The target was a bacterial MIP18 family-like domain-containing protein.

Target sequence (residues cited without a prefix): MKQFVPLKLDDSENHEKPVQQELPPSDAPVVDRIIANIKTVYDPEIPVDIFSLGLIYSVRFYEETKKAEVVMTLTSPGCFAAGMIPGQVEQKVLEVPEVETVHVELTFDPPWDKSMMSEAAKLELGFW

Starting antibody Fv (heavy chain H:, light chain L:, each numbered sequentially): VH: QVQLQQSGTELKKPGASVKISCKATGYTLTTIIIEWIKQRPGHGLEWIGEISLNTGQANYNENFKGKATFTANTSSNTVYMQLSSLTSEDSAVYYCARRKRFKGLPYWGQGTLVTVSA VL: DIVMTQSQKFMSTSVGDRVSVTCKASQNVRDWLAWYQEKPGQSPKTLIYSASYRASGVPDRFTGSASGTDFTLTITNVQSEDLAEYFCQQHYAYPFTFGGGTKLEIK

Structure prediction before any mutation:
């Protein structure tokens, strides 16, 4: 079985300072625009977006069906906002014009771990 | 930095109800989640449930459904727990505590003693 | 429900000693484990969170460790003010259960 690892963008210029959201150009790949919208979803307890927390395992877009698929996790099954965050992801993904449907899969395999956070998120939360 | 101040000692008869308050001061801009915990001698600590001060959304331990009800008054930064149909088994110290993600319960109220006796 | 077991209900020790309080989870709780100290007449205080991180202001003689589902709070150079009851709690899955507590007495 393949082991999921947190999805990361290969764009190091944007991570020197606290994360600020900048939307990609309208002609950027659909997956990049989906990921940018997902980065606007925040944990209600933590001033860190869910992508920087390492909660997004994969993002796929199927051109033929116009379907997006997102595999994600939460920091634990006992997350207070467990009923809210997947729905917020779904809503933000549907805001991308090319996306007609979305499926958000919540999994705890592999379970989330603090090492999955970006270095900036670890510093903000005090986990060095 | 959050401080939690609970209401005072309650003496009640069986069958009555009681409402305990927990006021948060020194708050942050993030969501404040308050857990309620029962401490009875010889029975350790029991998690009753939790409530968001910001939204009033609550999660209950199944063992306390129908016994405990949480409410929040956001404008006064206060959460409440009501215990209904009191019996001697409800005699305990009740704590409110703020949960922080990853950090357990860094802030505890002083406790509220509830005594139920005929 | 995840059961948290503190098999040692009472422990007795002397100033300067080293003592370990144990807590076992019935299921994997990862590192979502906290240790609390309740001194006589005071409300509980967090000592350790995330299994091994000391809360602010906690002396470095308190350490937390984990091996699988076995968790240990170790107190070195025990002081007279360490007279307390010690509880573990998991925050991995609802309901957030506590261990039964371990009372530490100082001779």
């Amino acid at each position: 079985m393949k082991q999921f690892v947190p999805l990361k963008l290969d764009d190091s210029e944007n991570h020197e300072k606290p994360v600020q959201q900048e939307l990609p150009p309208s002609d950027a790949p659909v997956v990049d625009r989906i990921i940018a919208n997902i980065k606007t979803v925040y944990d209600p307890e933590i001033p860190v977006d869910i992508f920087s927390l390492g909660l997004i395992y994969s993002v796929r877009f199927y051109e033929e069906t116009k379907k997006a698929e997102v595999v994600m996790t939460l920091t634990s099954p006992g997350c207070f906002a467990a009923g809210m965050i997947p729905g917020q992801v779904e809503q933000k993904v549907l805001e991308v014009p090319e996306v007609e449907t979305v499926h958000v899969e919540l999994t705890f395999d592999p379970p989330w771990d603090k090492s999955m956070m970006s270095e900036a998120a670890k510093l903000e939360l005090g986990f060095w | 930095q959050v401080q939690l101040q609970q209401s005072g000692t309650e003496l009640k008869k069986p069958g009555a109800s009681v409402k305990i308050s927990c006021k948060a001061t020194g708050y942050t801009l993030t969501t404040i989640i308050i857990e309620w915990i029962k401490q009875r001698p010889g029975h350790g600590l029991e998690w009753i449930g939790e409530i968001s001060l910001n939204t009033g959304q609550a999660n209950y331990n199944e063992n306390f459904k129908g016994k405990a009800t949480f409410t929040a008054n956001t404008s006064s930064n206060t959460v409440y727990m009501q215990l209904s149909s009191l019996t001697s088994e409800d005699s305990a110290v009740y704590y409110c505590a703020r949960r922080k993600r990853f950090k357990g319960l860094p802030y505890w109220g002083q406790g509220t003693l509830v005594t139920v006796s005929a | 429900d995840i059961v948290m077991t503190q098999s040692q209900k009472f422990m007795s020790t002397s100033v300067g000693d080293r003592v370990s309080v144990t807590c076992k989870a019935s299921q994997n709780v990862r590192d979502w484990l906290a240790w609390y100290q309740e001194k006589p007449g005071q409300s509980p205080k967090t000592l350790i969170y995330s299994a091994s991180y000391r809360a602010s202001g906690v002396p470095d003689r308190f350490t937390g460790s984990a091996s699988g589902t076995d968790f240990t709070l170790t107190i070195t150079n025990v002081q007279s003010e360490d007279l307390a009851e010690y509880f573990c709690q998991q925050h991995y899955a609802y309901p957030f259960t506590f261990g039964g507590g371990t009372k530490l007495e100082i001779k």

All structures and changes in binding were computed rather than measured.

## Variant 1

H:p.Phe102Ala was predicted to bind worse than the starting design, the initial reference. In CDR-H3, H:Phe102 had packed against Ile46, Thr75, Trp112, Lys114 and Phe127. Alanine made no lasting contact, suggesting that this largely hydrophobic patch needed a bulky side chain.

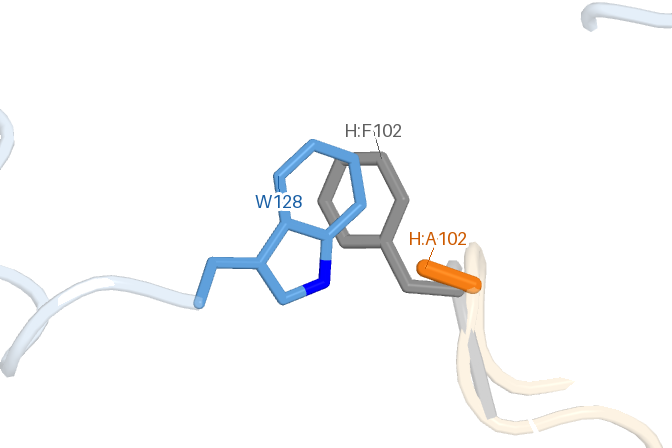
H:p.Phe102Ala near Trp128, with the old binder overlaid on the new pose; old side chains are gray, new ones orange and target residues blue. These views use one predicted model apiece and draw its polar contacts as dashes; the description keeps to bonds found in a majority of the models.

## Variant 2

H:p.Phe102Tyr also ranked worse. Tyrosine still touched Trp112, Lys114 and Phe127 but lost Ile46 and Thr75, and neighboring H:Arg101 lost its salt bridges to Asp43 and Glu45. The added hydroxyl probably fitted poorly here, so phenylalanine stayed.

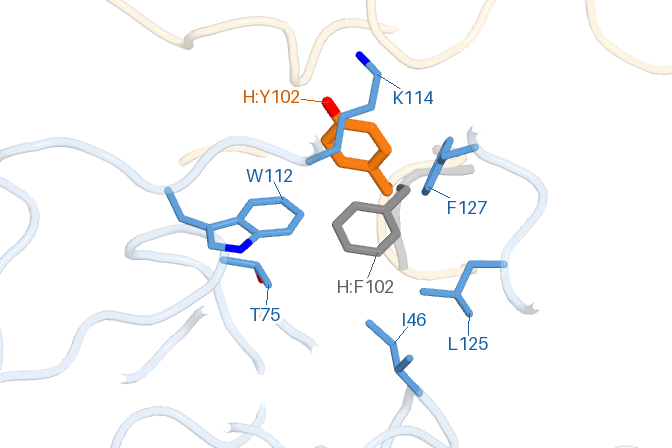
H:p.Phe102Tyr with Ile46, Thr75, Trp112, Lys114, Leu125 and Phe127.

## Variant 3

With L:p.Asp31Asn, predicted binding was reduced. This CDR-L1 aspartate had formed a salt bridge with Lys114, whereas the similarly sized but neutral asparagine held no steady contact. H:Phe102 also lost its packing on Lys114. The missing charge was the likely cause.

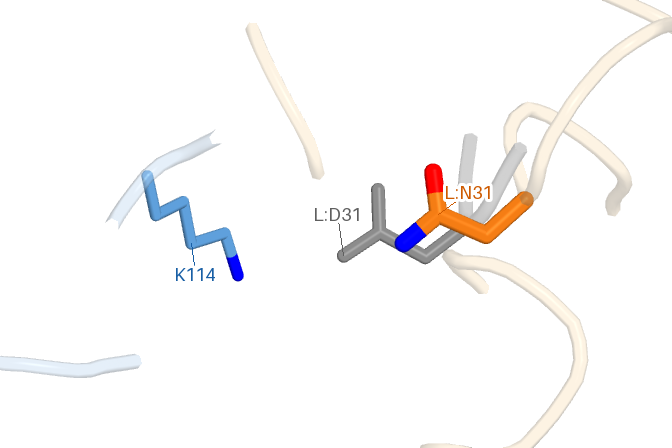
L:p.Asp31Asn beside Lys114.

## Variant 4

L:p.Tyr92His was strongly disfavored by the calculation. Histidine preserved this CDR-L3 position's packing on Pro77 and backbone hydrogen bond with Gly78, but lost both the packing and the backbone hydrogen bond to Ser76. The smaller, more polar ring apparently covered this target loop less well.

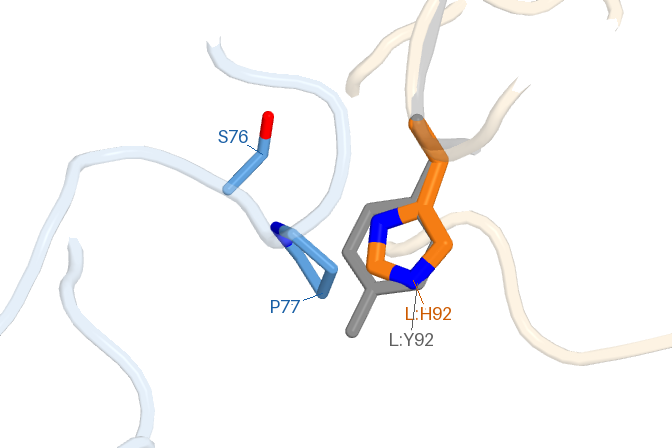
L:p.Tyr92His with Ser76 and Pro77, the old binder overlaid on the new pose.

## Variant 5

H:p.Lys100Arg left predicted binding essentially unchanged and was not kept. Both positively charged side chains only grazed Glu45, consistent with a peripheral role for this CDR-H3 position.

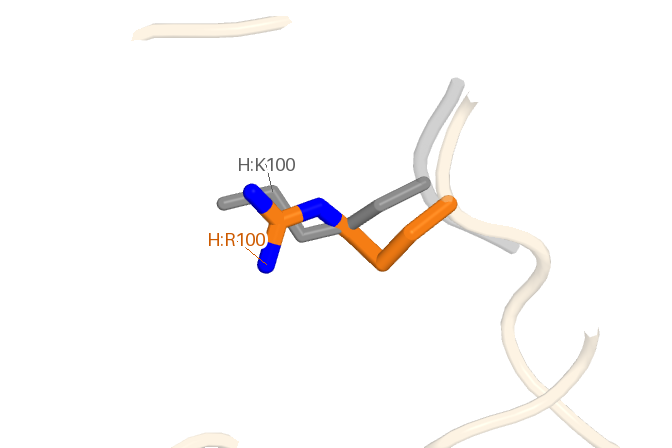
H:p.Lys100Arg, with no target residue near enough to draw.

## Variant 6

H:p.Thr30Ala + H:p.Arg99Gln + L:p.Tyr92Arg + L:p.Tyr94Asn was expected to be a much weaker binder. In the reference, H:Thr30 lay against Glu45, and H:Arg99 brushed Glu45, Gly78 and Phe80. L:Tyr92 covered Ser76 and Pro77, while L:Tyr94 packed on Gly78 and hydrogen-bonded to the Phe80 backbone.

The variant could not be placed reliably on the target, so its contacts were unknown. Removing both CDR-L3 rings plausibly hurt, but no single substitution could be blamed.

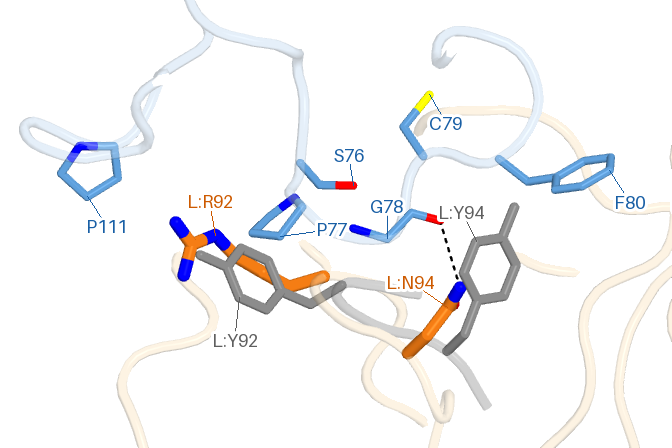
L:p.Tyr92Arg + L:p.Tyr94Asn with Ser76, Pro77, Gly78, Cys79, Phe80 and Pro111.

## Variant 7

L:p.Trp32Phe was predicted to bind better and became the reference. Phenylalanine in CDR-L1 packed on Thr75 and Ser76, just as tryptophan had. The smaller ring may have fitted more comfortably, though the contacts did not explain the gain.

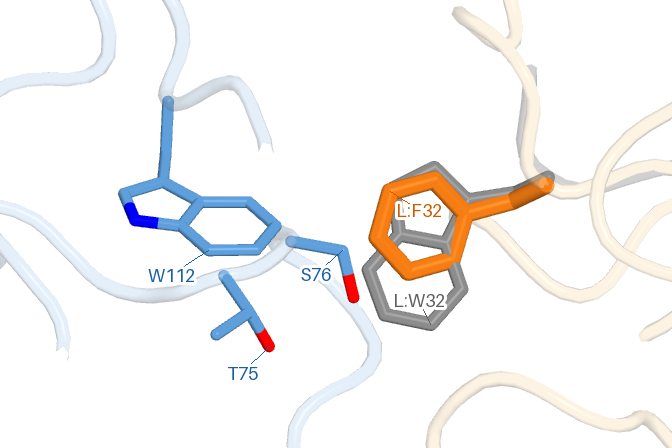
L:p.Trp32Phe with Thr75, Ser76 and Trp112, the old binder overlaid on the new pose.

## Variant 8

H:p.Leu29Phe ranked about level with the reference and was not adopted. Neither residue at this CDR-H1 position touched the target consistently, so the extra hydrophobic bulk seemed to have nothing to engage.

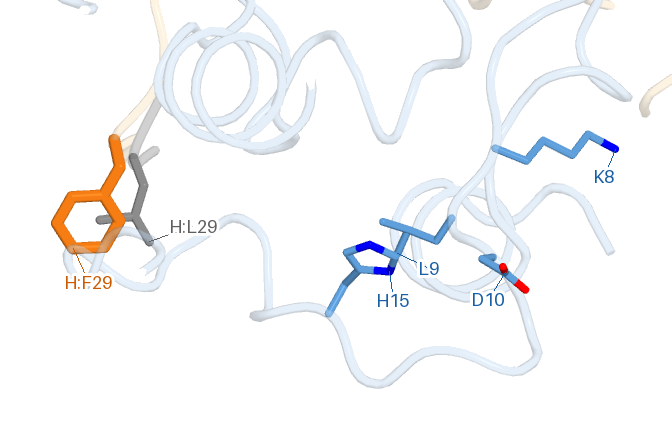
H:p.Leu29Phe with Lys8, Leu9, Asp10 and His15.

## Variant 9

L:p.Tyr53Asp made little difference to predicted binding, and tyrosine was retained. The CDR-L2 ring had rested on Phe127, whereas aspartate found no stable partner, not even nearby Lys114. H:Arg99 also lost a salt bridge to Glu45. Neither interaction appeared essential in this design.

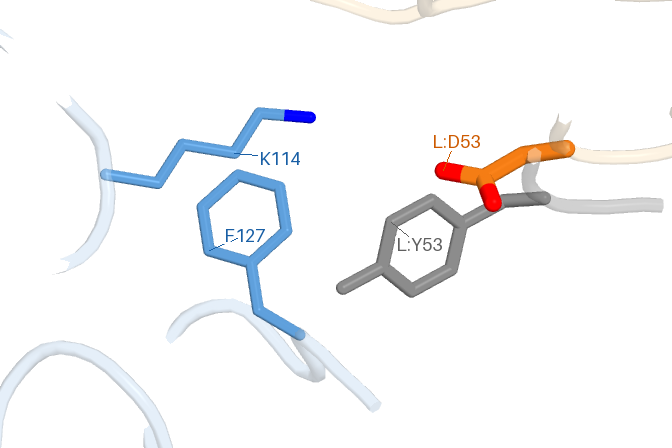
L:p.Tyr53Asp with Lys114 and Phe127.

## Variant 10

H:p.Arg101Tyr ranked far worse. The CDR-H3 arginine had formed salt bridges with Asp43 and Glu45 and a hydrogen bond to Thr75. Tyrosine kept only the packing on Glu45 and Ile46, and H:Phe102 lost contact with Ile46. A bulky neutral ring seemed a poor match for this acidic site.

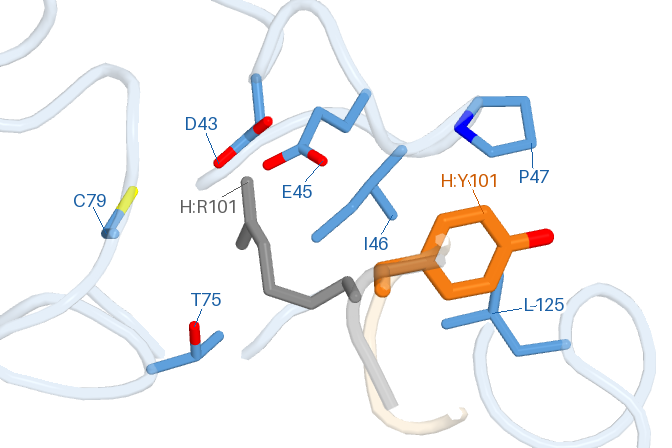
H:p.Arg101Tyr with Asp43, Glu45, Ile46, Pro47, Thr75, Cys79 and Leu125.

## Variant 11

H:p.Arg101Thr was disfavored by the calculation. Threonine packed on Glu45 and Ile46 and hydrogen-bonded to Glu45, but the salt bridges and the bond to Thr75 disappeared, and the binder shifted on the target. A short polar side chain apparently could not replace a long, charged one.

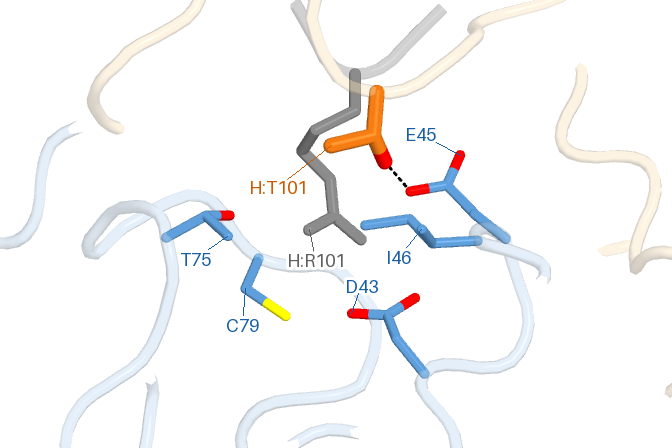
H:p.Arg101Thr with Asp43, Glu45, Ile46, Thr75 and Cys79.

## Variant 12

H:p.Arg101Lys improved predicted binding and was carried forward. Lysine kept the Asp43 salt bridge, the Thr75 hydrogen bond and the packing on Glu45 and Ile46. It added packing on Asp43 and Thr75, while a backbone hydrogen bond replaced the salt bridge to Glu45.

Together with the tyrosine and threonine results, this suggested that the site needed a positive charge, with the slimmer lysine fitting better than arginine.

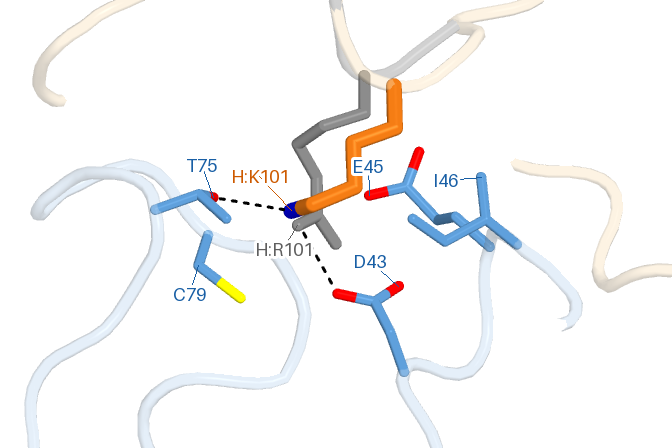
H:p.Arg101Lys with Asp43, Glu45, Ile46, Thr75 and Cys79.

## Variant 13

L:p.Ala93Tyr was favored by the calculation and became the reference. Alanine in CDR-L3 had only skimmed Pro77 and Gly78, whereas tyrosine packed on Pro77. Aromatic rings often sit well against proline, which may account for the gain.

L:Tyr94 also gained contact with Cys79 and moved its hydrogen bond from the Gly78 backbone to that of Phe80. L:Tyr92 lost its backbone bond to Ser76, suggesting that this bond was dispensable.

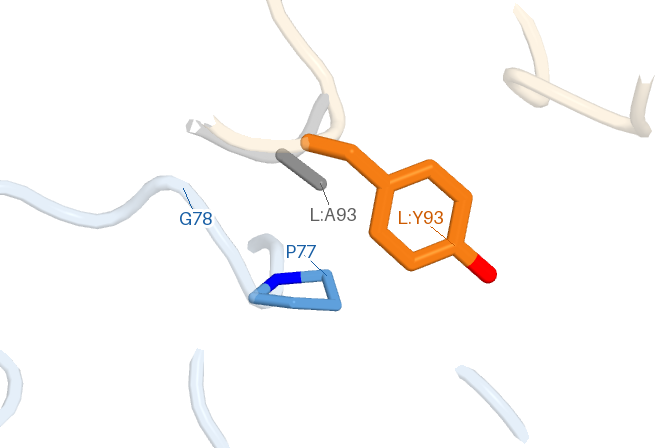
L:p.Ala93Tyr with Pro77 and Gly78.

## Variant 14

H:p.Lys100Arg, repeated on the current reference, again left predicted binding about the same and was not kept. As before, either side chain made only glancing contact with Glu45.

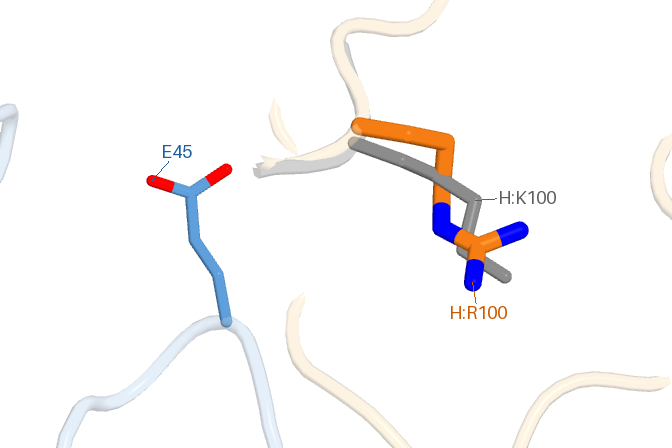
H:p.Lys100Arg near Glu45.

## Variant 15

H:p.Leu29Ser + H:p.Lys100Arg + L:p.Tyr49Trp + L:p.Ser50Phe was expected to be a stronger binder, and the whole set was carried forward. At framework position L:49, tryptophan kept the packing on Phe127 and extended it to Gly126. In CDR-L2, L:Phe50 traded serine's hydrogen bond to Lys114 for packing on Lys114 and Phe127. L:Tyr53 also came to rest on Lys114, while L:Asp31 lost its salt bridge to that residue.

H:Ser29 made no steady contact, and H:Arg100 stayed marginal. Broader aromatic cover of Phe127 and the aliphatic stem of Lys114 was therefore a plausible explanation, although neither light-chain substitution was tried alone.

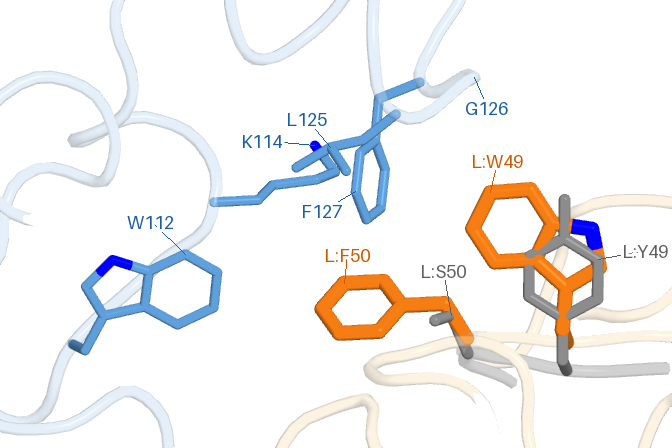
L:p.Tyr49Trp + L:p.Ser50Phe with Trp112, Lys114, Leu125, Gly126 and Phe127.

## Variant 16

With L:p.Tyr53Phe, predicted binding was essentially unchanged, and the reference stood. Both rings packed on Lys114 and Phe127, so the hydroxyl seemed to contribute little.

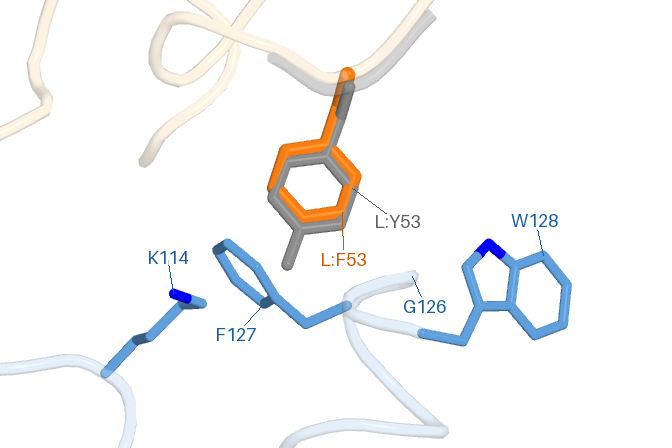
L:p.Tyr53Phe with Lys114, Gly126, Phe127 and Trp128.

## Variant 17

L:p.Arg30His ranked about the same as the reference and was not adopted. Histidine in CDR-L1 lay against Pro111 as arginine had, suggesting that this contact did not depend on a full positive charge.

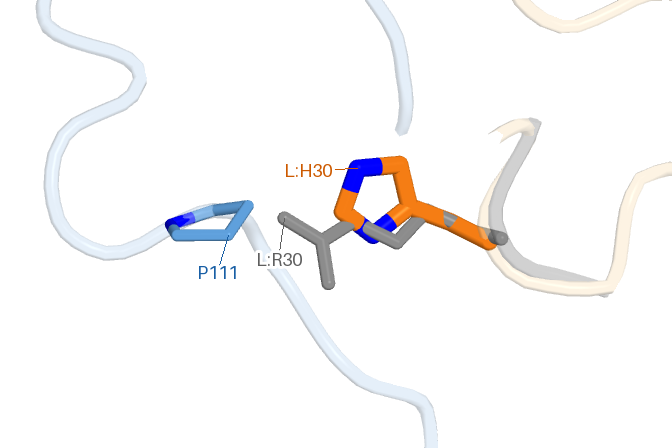
L:p.Arg30His beside Pro111.

## Final design and target preferences

Variant 15 was the best design overall, predicted to bind far better than the start and with a confidently modelled interface. It carried H:p.Leu29Ser + H:p.Lys100Arg + H:p.Arg101Lys + L:p.Trp32Phe + L:p.Tyr49Trp + L:p.Ser50Phe + L:p.Ala93Tyr.

Final sequence: VH: QVQLQQSGTELKKPGASVKISCKATGYTSTTIIIEWIKQRPGHGLEWIGEISLNTGQANYNENFKGKATFTANTSSNTVYMQLSSLTSEDSAVYYCARRRKFKGLPYWGQGTLVTVSA VL: DIVMTQSQKFMSTSVGDRVSVTCKASQNVRDFLAWYQEKPGQSPKTLIWFASYRASGVPDRFTGSASGTDFTLTITNVQSEDLAEYFCQQHYYYPFTFGGGTKLEIK

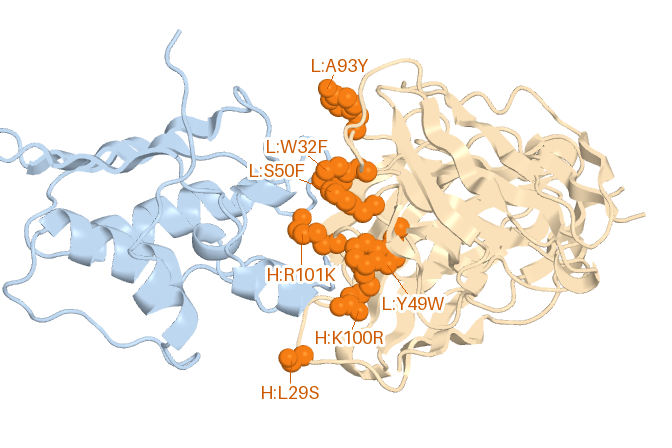
The final complex, with the target pale blue, the binder pale orange and side chains that differ from the start as orange spheres.

The predictions favored positive charge facing the target's acidic loop. H:Lys101 paired with both Asp43 and Glu45 in the final model, supported by H:Arg99 at Glu45 and by H:Thr30 and H:Thr31 along Pro44 to Pro47.

Elsewhere they mainly favored aromatic side chains: phenylalanine at H:102 against Thr75, Trp112, Leu125 and Phe127, phenylalanine at L:32 against Thr75 and Ser76, and tyrosines at L:92 and L:93 over Ser76 and Pro77, with L:Tyr94 continuing along that loop to Phe80. L:Trp49 and L:Phe50, favored only as part of a set, covered the Lys114 and Phe127 region. Positions H:29, H:100, L:30 and L:53 tolerated the replacements tried.

The changes to avoid, according to the predictions, were neutral residues at H:101, alanine or tyrosine at H:102, histidine at L:92, and loss of the L:Asp31 charge while it still paired with Lys114.